User: How can a small helical binder grip a patch that combines greasy side chains, exposed backbone and charged loops? The target is prostamide/prostaglandin F synthase from Bryopsida.

Target sequence: MSTEKGSRAVADALKDIEVEKIRGPGDSQNVKLSSFWEDQPVVLHVLRRFGCQLCRGQSVEMAKMLSQLEANNVRVVGIGLEKFGLEEFEENNYWKSELYIDNEKKIHKALALTKVGWVGTFMMLFANKSVKEAAQKTKDTPGNFQGDGRQLGATFVMAKGGELLLDHRQKDFGDQPTNAEILTALGLDPNQA

Starting minibinder: DNSEEFNEYYREMLEHSREMLIQLLRRARAAGDDELVELAERLLRFLEYEIAMFENGEELEDDEEFRREFMEVAAEFAKVAEEFLENN

Modelled complex:
């Protein structure tokens, strides 16, 4: 899913939001979102809860293009919605770029990002995987619902200055842009994965 | 608004899920799989509850007892349904 390219609406909605730095440049503990696209293009990845296996898999997949993005001066920023599970997430190195926390879900509220119910959460996971995978998921499911497991995320790609190049708001837990889509939005070769 | 687009998608997803469970129930009854019938019926009641809450514009409560009961039923359903589909 994408929104109007070239729009500044997302950047304008987010520009004054501050997030807590976990890993990133500068000395300030709180960072204004507009700083992420002020001097360069940005891939802004708004994460779900840190304990989610699909979210961890998405983070690992995005890491495969980090060298190419860095070589082209593209900033990559991950924003979590809570600190629950952060220590384990960091220890396992799922996300390898800048990381911040939006403890009050200001981004989610500003953009009205989706929150689903517990039953809908299960049906999305069950319907998107074979019955075999659902049985394997049952082994791990009780631990994966800690934290705000009903909140969906988004991935935004913005040009320097905040013009929108890609607006991908999750419709279900497996709904993420491919690395090729992100690279194409940036005008880069999508086949270097 | 992306919220309206998602709400339409989510409602359709919930309704499709309901239809899937009803079809699974019919197959389980025809096969005499009483365990899957019971679990699917319980799961269907949870789903119909969430559909009703969603259609009324009500926020789902973060009720610990509801969450625990649902998660137990869902885990058992996923296991039993996987076995059923592999054998039928």
């Amino acid at each position: 899913m994408s929104t109007e390219k070239g729009s500044r609406a997302v950047a304008d909605a987010l520009k004054d939001i501050e997030v807590e730095k976990i890993r990133g440049p500068g000395d300030s503990q709180n960072v204004k979102l507009s700083s992420f696209w002020e001097d360069q293009p940005v891939v802004l990845h708004v994460l779900r809860r840190f304990g989610c296996q699909l979210c961890r898999g998405q983070s690992v997949e995005m890491a495969k293009m980090l060298s190419q993005l860095e070589a082209n001066n593209v900033r990559v920023v991950g924003i979590g919605l809570e600190k629950f599970g952060l220590e384990e997430f960091e220890e396992n190195n799922y996300w390898k770029s800048e990381l911040y926390i939006d403890n009050e879900k200001k981004i989610h509220k500003a953009l009205a990002l989706t929150k689903v119910g517990w039953v809908g959460t299960f049906m999305m996971l069950f319907a998107n995987k074979s019955v075999k995978e659902a049985a394997q998921k049952t082994k791990d499911t009780p631990g994966n619902f800690q934290g705000d497991g009903r909140q969906l995320g988004a991935t935004f790609v913005m040009a320097k200055g905040g013009e929108l190049l890609l607006d991908h708001r999750q419709k279900d837990f497996g709904d993420q842009p491919t690395n090729a889509e992100i690279l194409t939005a940036l005008g880069l070769d999508p086949n270097q994965a | 608004d992306n919220s309206e687009e998602f709400n339409e998608y989510y409602r359709e997803m919930l309704e499709h899920s309901r239809e899937m469970l009803i079809q699974l129930l019919r197959r389980a009854r025809a096969a005499g799989d009483d365990e899957l019938v019971e679990l699917a019926e319980r799961l269907l009641r949870f789903l119909e509850y969430e559909i009703a809450m969603f259609e009324n514009g009500e926020e789902l409560e973060d009720d610990e007892e509801f969450r625990r009961e649902f998660m137990e039923v869902a885990a058992e359903f996923a296991k039993v349904a996987e076995e059923f589909l592999e054998n039928n």

Expert: It has to cover the nonpolar surface while giving buried polar groups partners. All structures here, and every gain or loss in binding, are computed rather than measured. Residues numbered above 100 belong to the target, and the others discussed belong to the binder.

User: The first step is p.Glu50Thr/p.Asp62Val. Glu50, in helix 2, hydrogen-bonds to the backbone of Val119 and Gly120, while loop residue Asp62 grazes Trp118 and Arg150.

Expert: Predicted binding is reduced, and no reliable pose emerges. Threonine may be too short to reach that backbone, though Val62 could contribute.

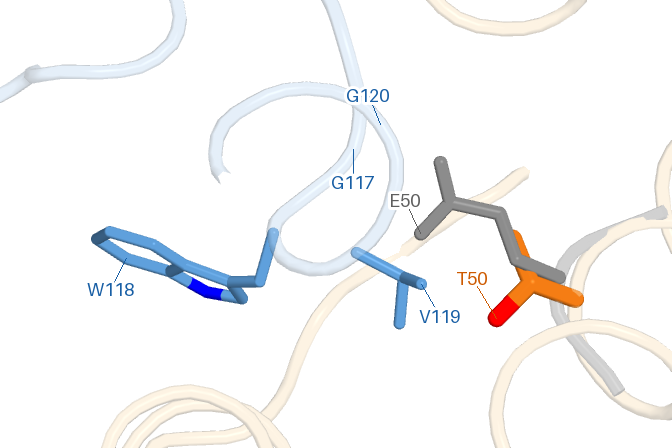
p.Glu50Thr beside target Gly117 to Gly120, overlaid on the earlier pose, with the old side chain gray, the new orange and target residues blue. The close-ups each come from a single predicted structure, whose polar contacts are dashed; some don't hold up in repeat predictions, and the text doesn't count them.

User: What about p.Asp63Ser/p.Phe70Leu? Asp63 has no lasting target contact, and Phe70, in helix 3, rests against Trp118, Val119 and Phe122.

Expert: Predicted affinity falls, and the binder's placement is uncertain. Leucine plausibly fills this hydrophobic patch less well than an aromatic ring.

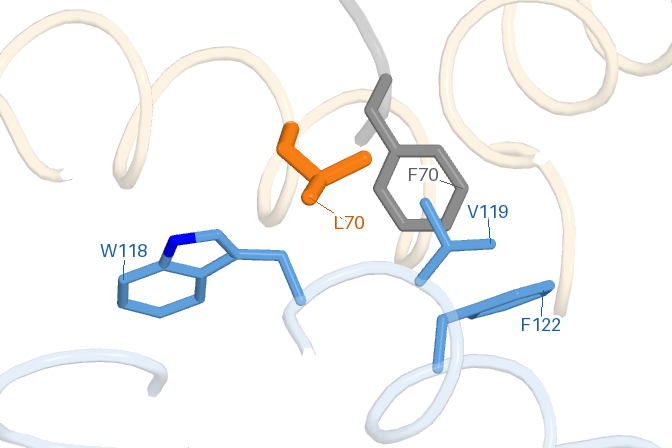
p.Phe70Leu with target Trp118, Val119 and Phe122.

User: Next is p.Tyr9Phe/p.Glu50Asp. Tyr9, in helix 1, touches Lys171 and hydrogen-bonds to Asp172, and Glu50 holds the target backbone.

Expert: The pair is predicted to impair binding, leaving no dependable pose. Losing the hydroxyl or shortening the acid could each cost hydrogen bonds.

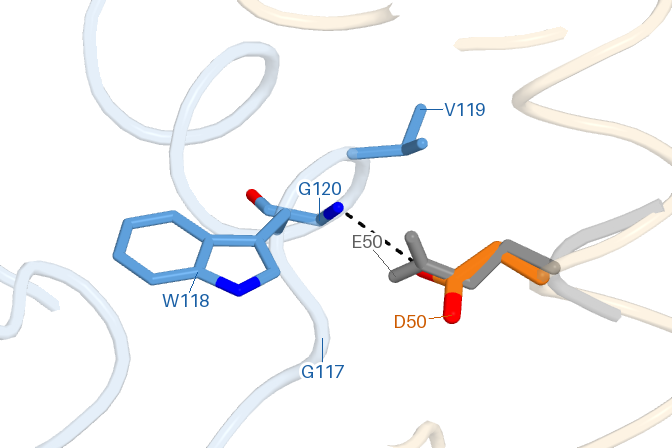
p.Glu50Asp with target Gly117 to Gly120.

User: And p.Leu14Phe/p.Phe46Leu? Leu14 in helix 1 only brushes Gly120, as Phe46 in helix 2 does Val119.

Expert: Predicted affinity is lower, with the complex poorly defined. Such light contacts explain little, so the binder's own packing may be disturbed.

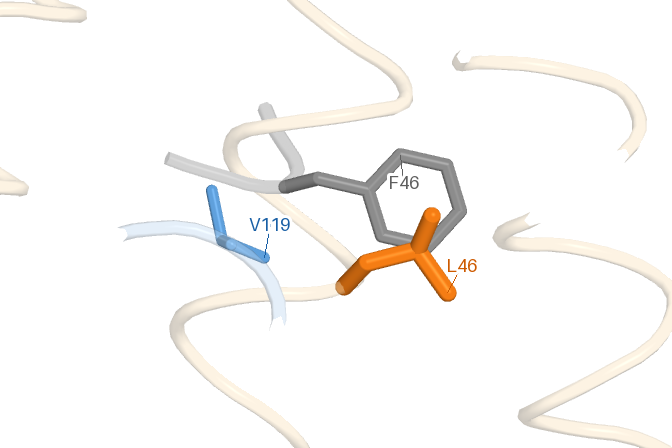
p.Phe46Leu with target Val119.

User: Then p.Leu14Ala/p.Ala78Ser? Leu14 skims Gly120, and Ala78 in helix 3 sits against Phe122.

Expert: Predicted binding is reduced, without a settled pose. Alanine might leave a cavity, or serine might put a hydroxyl against a nonpolar ring.

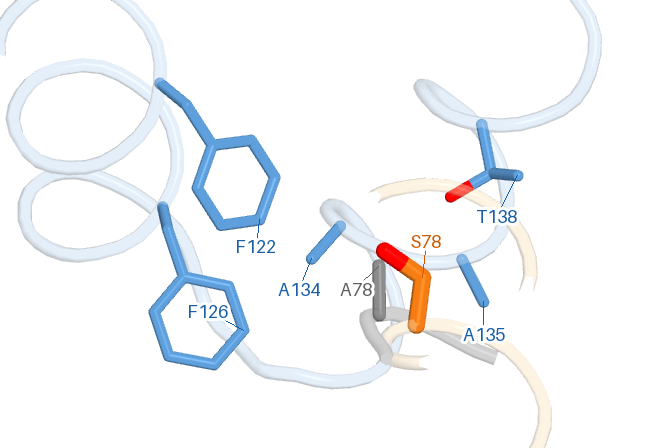
p.Ala78Ser near target Phe122 and Phe126, overlaid on the earlier pose.

User: What does p.Glu50Arg do alone? Besides its hydrogen bonds, the glutamate touches Gly117 and Val119.

Expert: It is predicted to impair binding, and no trustworthy pose remains. The first turn of a target helix exposes backbone NH groups here, which probably welcome a carboxylate but not a positive hydrogen-bond donor.

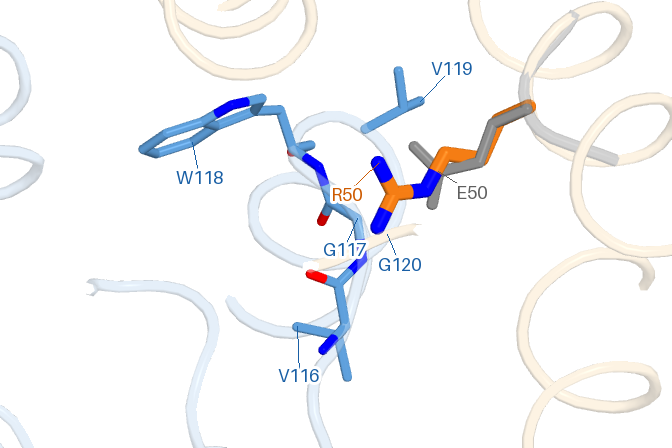
p.Glu50Arg beside target Val116 to Gly120, overlaid on the earlier pose.

User: Now p.Phe6Pro. Phe6, at the start of helix 1, contacts Thr114, Val116, Leu152 and Lys171.

Expert: Predicted affinity rises sharply, making this the baseline. Pro6 lies against Arg169 and Lys171. Binder Asn7 gains a hydrogen bond to Thr114, Tyr10 also reaches Thr114, and Glu50 adds a bond to the Trp118 backbone. Proline suits a helix's first turn, and its compact ring may let the neighbors settle closer.

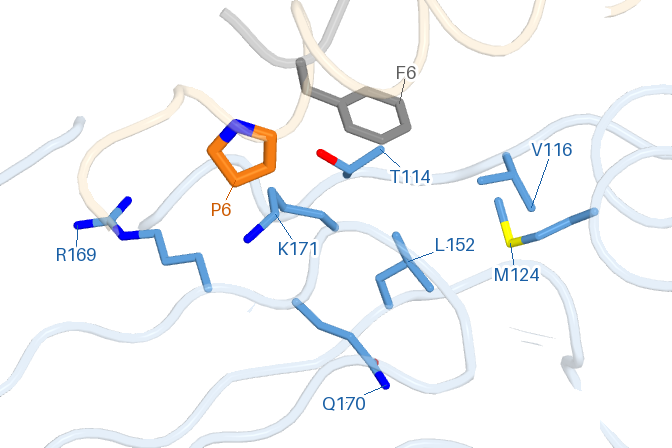
p.Phe6Pro among target Thr114, Val116, Leu152, Arg169 and Lys171.

User: What about p.Leu21Pro/p.Phe77Ser? Leu21 in helix 1 has no steady partner on the target, while Phe77 in helix 3 meets Phe122 and Phe126.

Expert: Predicted binding is reduced. Pro21 stays off the target, Ser77 just grazes Phe122, and binder Glu82 leaves Phe126. Lost aromatic packing and a proline well inside a helix are both plausible causes.

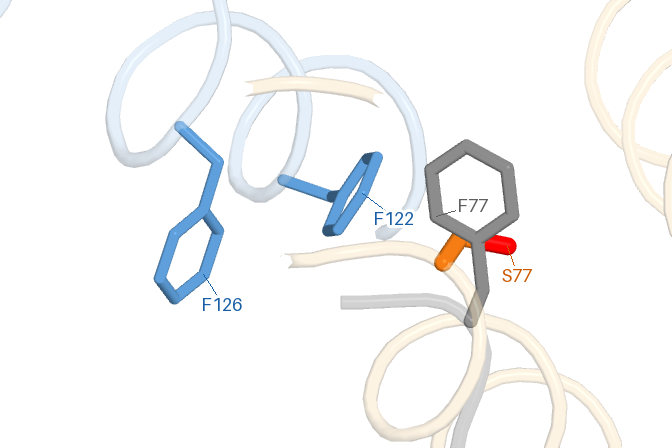
p.Phe77Ser with target Phe122 and Phe126.

User: Next, p.Asn7Asp/p.Leu60Pro. Asn7 hydrogen-bonds to Thr114. Loop residue Leu60 touches Gly117, and its backbone bonds to Arg150.

Expert: The pair is predicted to improve binding and joins the baseline. Asp7 keeps its bond, and Pro60 spreads across Lys115, Val116 and Gly117. Binder Glu61 now supplies the backbone bond to Arg150, and Glu50 gains one to the Gly117 backbone. A stiffer loop may help, though neither mutation is tested alone.

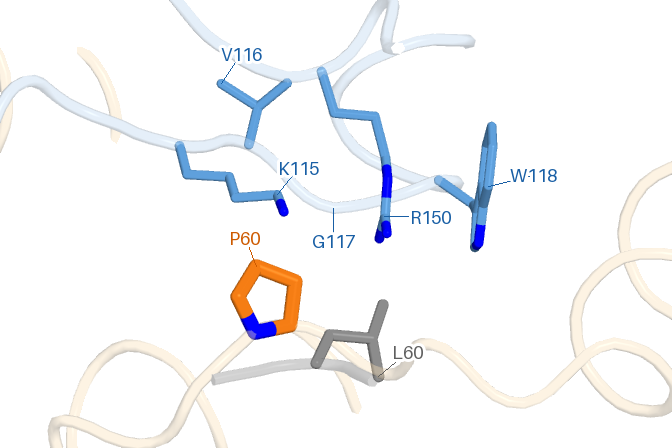
p.Leu60Pro with target Lys115, Val116, Gly117 and Arg150.

User: And p.Phe46Met/p.Glu50Leu? Phe46 brushes Val119, and Glu50 now bonds to the backbone from Gly117 through Gly120.

Expert: Predicted affinity falls steeply, with no credible pose. Leucine cannot accept hydrogen bonds, which likely matters, although Met46 may share the blame.

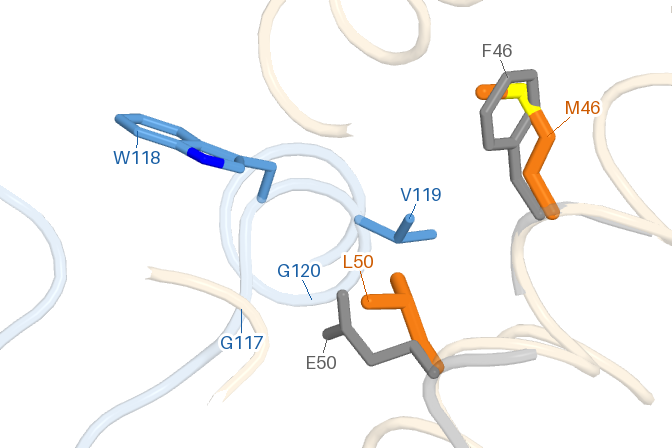
p.Phe46Met/p.Glu50Leu beside target Gly117 to Gly120, overlaid on the earlier pose.

User: How about p.Asp62Pro/p.Ala81Glu? Asp62 now forms a salt bridge with Arg150, and Ala81 in helix 3 lightly touches Phe126.

Expert: Predicted affinity is lower. Pro62 trades the bridge for contact with Trp118, and Glu81 still only skims Phe126. Binder Glu59 pairs with Lys115, but Pro60 leaves Lys115 and Val116, and Glu50 loses its Gly117 bond. The rearranged loop seems to fit less well.

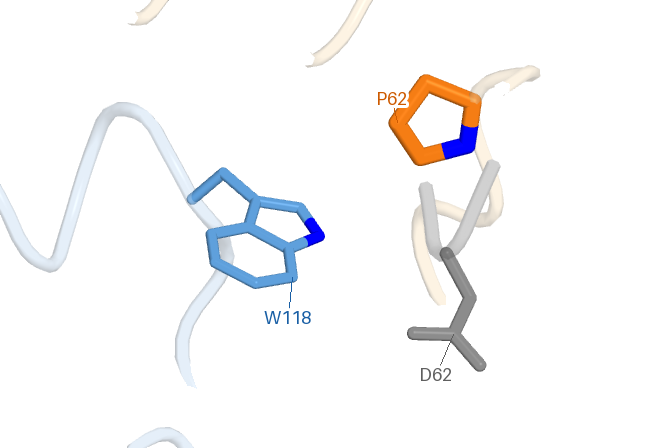
p.Asp62Pro with target Trp118, the old binder overlaid on the new pose.

User: Then p.Leu47Lys/p.Glu50Asp, both in helix 2? Leu47 rests on Val119, beside the Glu50 hydrogen bonds.

Expert: Predicted binding is greatly reduced, and the pose is unresolved. Lysine would bring charge to a greasy contact, and aspartate may fall short of the backbone despite being acidic.

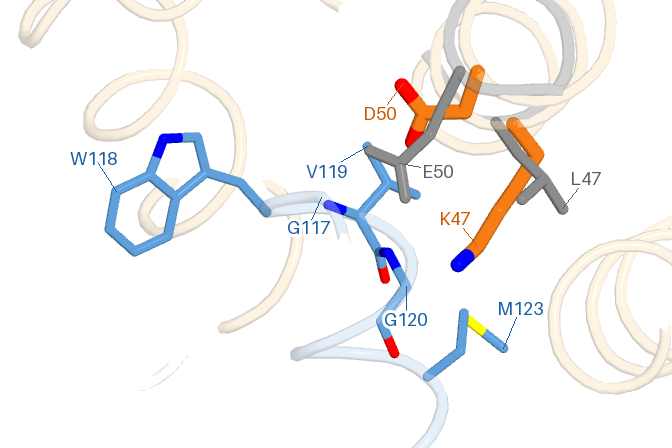
p.Leu47Lys/p.Glu50Asp near target Gly117 to Gly120 and Met123, overlaid on the earlier pose.

User: Next is p.Ser3Gln/p.Arg67Trp. Ser3, near the N-terminus, grazes Lys171, and Arg67 in helix 3 lies against Trp118.

Expert: This is predicted to impair binding severely. Gln3 has no stable contact, and Trp67 still meets Trp118. These small contact changes do not explain so large a loss.

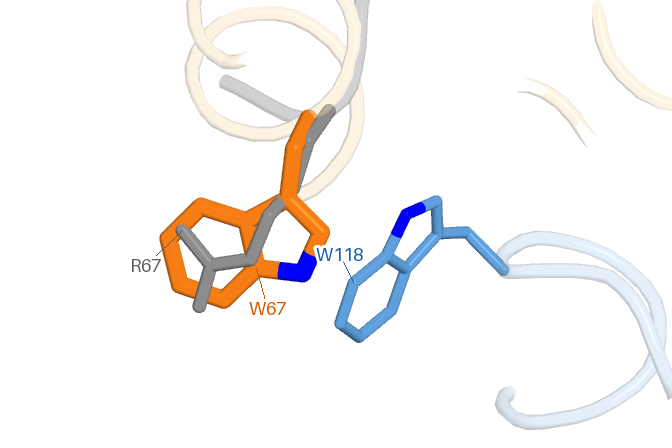
p.Arg67Trp with target Trp118.

User: What about p.Leu14Thr alone? The leucine makes only glancing contact with Gly120.

Expert: Predicted affinity is far lower, with no convincing pose. Since the variants carrying phenylalanine or alanine also lose ground, leucine's particular shape may support the binder's core.

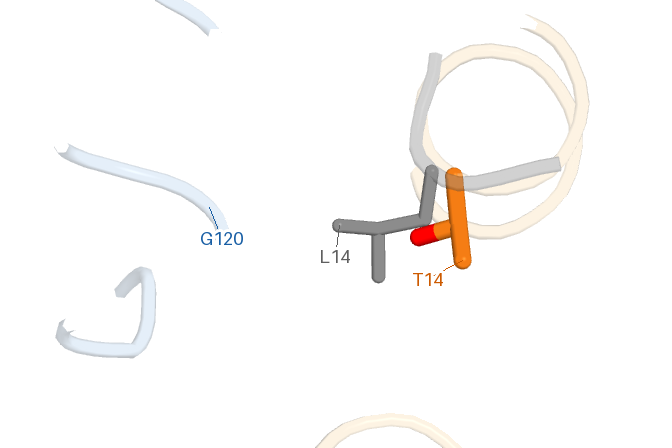
p.Leu14Thr near target Gly120, overlaid on the earlier pose.

User: Now p.Asn2Trp/p.Met13Phe. Asn2 has no persistent target contact in the baseline, and Met13 in helix 1 touches Gly120 and Met124.

Expert: Predicted binding is improved, and both mutations carry forward. Trp2 stays off the target, while Phe13 covers Met123, Met124 and Asn128. Binder Glu4 gains a salt bridge to Lys171, and Tyr9 a hydrogen bond to Asn128. A ring nestled against methionines is the likelier cause, though it is not isolated.

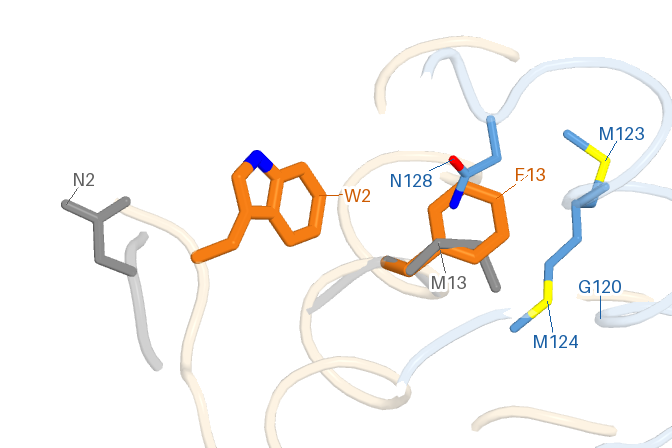
p.Asn2Trp/p.Met13Phe with target Gly120, Met123, Met124 and Asn128.

User: And p.Phe13Tyr, adding a hydroxyl to the ring that covers Met123, Met124 and Asn128?

Expert: Predicted affinity falls. Tyr13 keeps those contacts and hydrogen-bonds to the backbone of Met123 and Asn128. However, binder Tyr9, Met20 and Met71 lose packing against Asp172, Ala127 and Trp118, respectively. Accommodating the hydroxyl may shift the binder at a cost the new bonds do not repay.

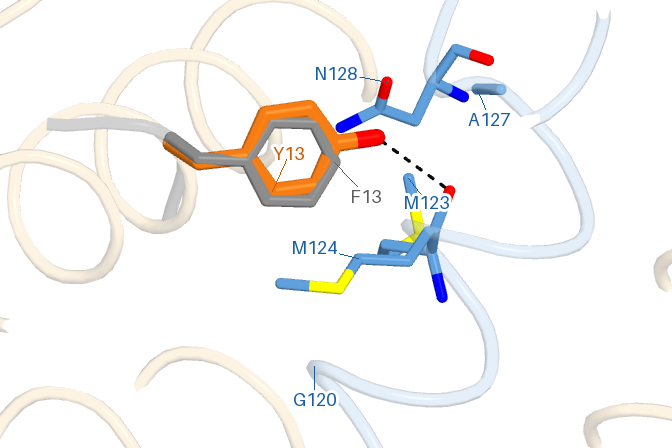
p.Phe13Tyr with target Met123, Met124, Ala127 and Asn128.

User: What about p.Pro6Ala? Pro6 now sits against Arg169, Gln170 and Lys171.

Expert: Predicted binding is reduced. Ala6 keeps only Lys171. Binder Ser3 and Tyr10 gain contacts, but the Glu4 salt bridge and the Tyr9 bond to Asn128 disappear. Proline's shape and rigidity therefore seem to matter beyond its small size.

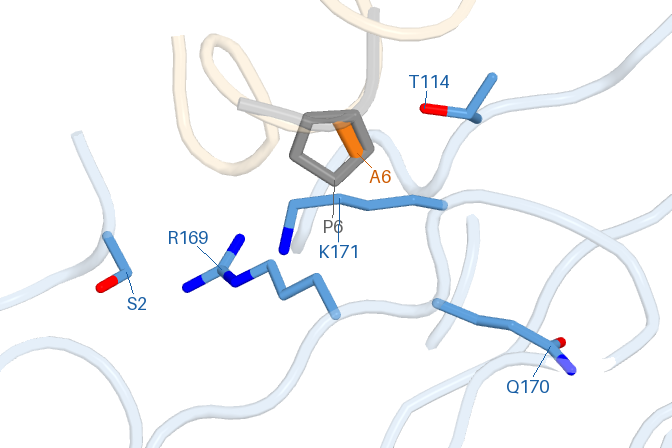
p.Pro6Ala with target Arg169, Gln170 and Lys171.

User: Which design comes out best?

Expert: The one carrying p.Asn2Trp/p.Phe6Pro/p.Asn7Asp/p.Met13Phe/p.Leu60Pro. Its predicted affinity is far higher than the starting design's, and its interface is modelled with confidence.

Final sequence: DWSEEPDEYYREFLEHSREMLIQLLRRARAAGDDELVELAERLLRFLEYEIAMFENGEEPEDDEEFRREFMEVAAEFAKVAEEFLENN

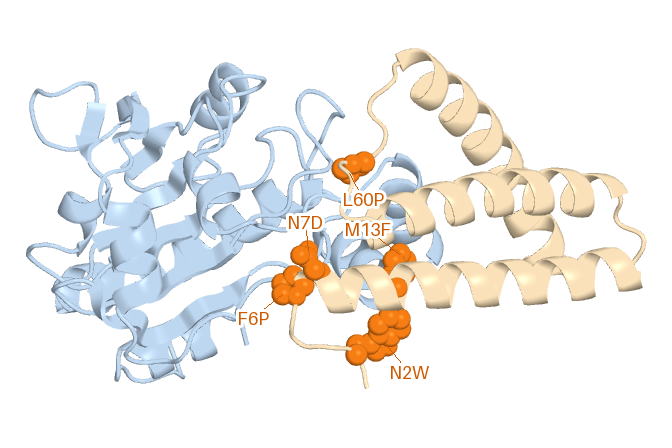
The final complex, with the target pale blue, the binder pale orange and side chains that differ from the start as orange spheres.

User: So what does this target want from a binder?

Expert: The predictions favor glutamate at binder position 50, long enough to cap the target backbone from Gly117 to Gly120. Around it they favor nonpolar cover: Leu47 on Val119, Phe70 and Phe77 across Trp118, Phe122 and Phe126, and Phe13 on Met123 and Met124, with Leu14 as likely support. They also favor proline at 6 and, less certainly, at 60. At the rim, the best model pairs Glu4 with Lys171, Asp7 with Thr114, Tyr9 with Asn128 and Asp172, and Asp62 with Arg150.

Single mutations argue against arginine at 50, threonine at 14, tyrosine at 13, and alanine or phenylalanine at 6. Paired mutations, whose effects are harder to assign, suggest avoiding a shorter or nonpolar residue at 50, smaller residues at 70 and 77, and polar groups at 47 and 78.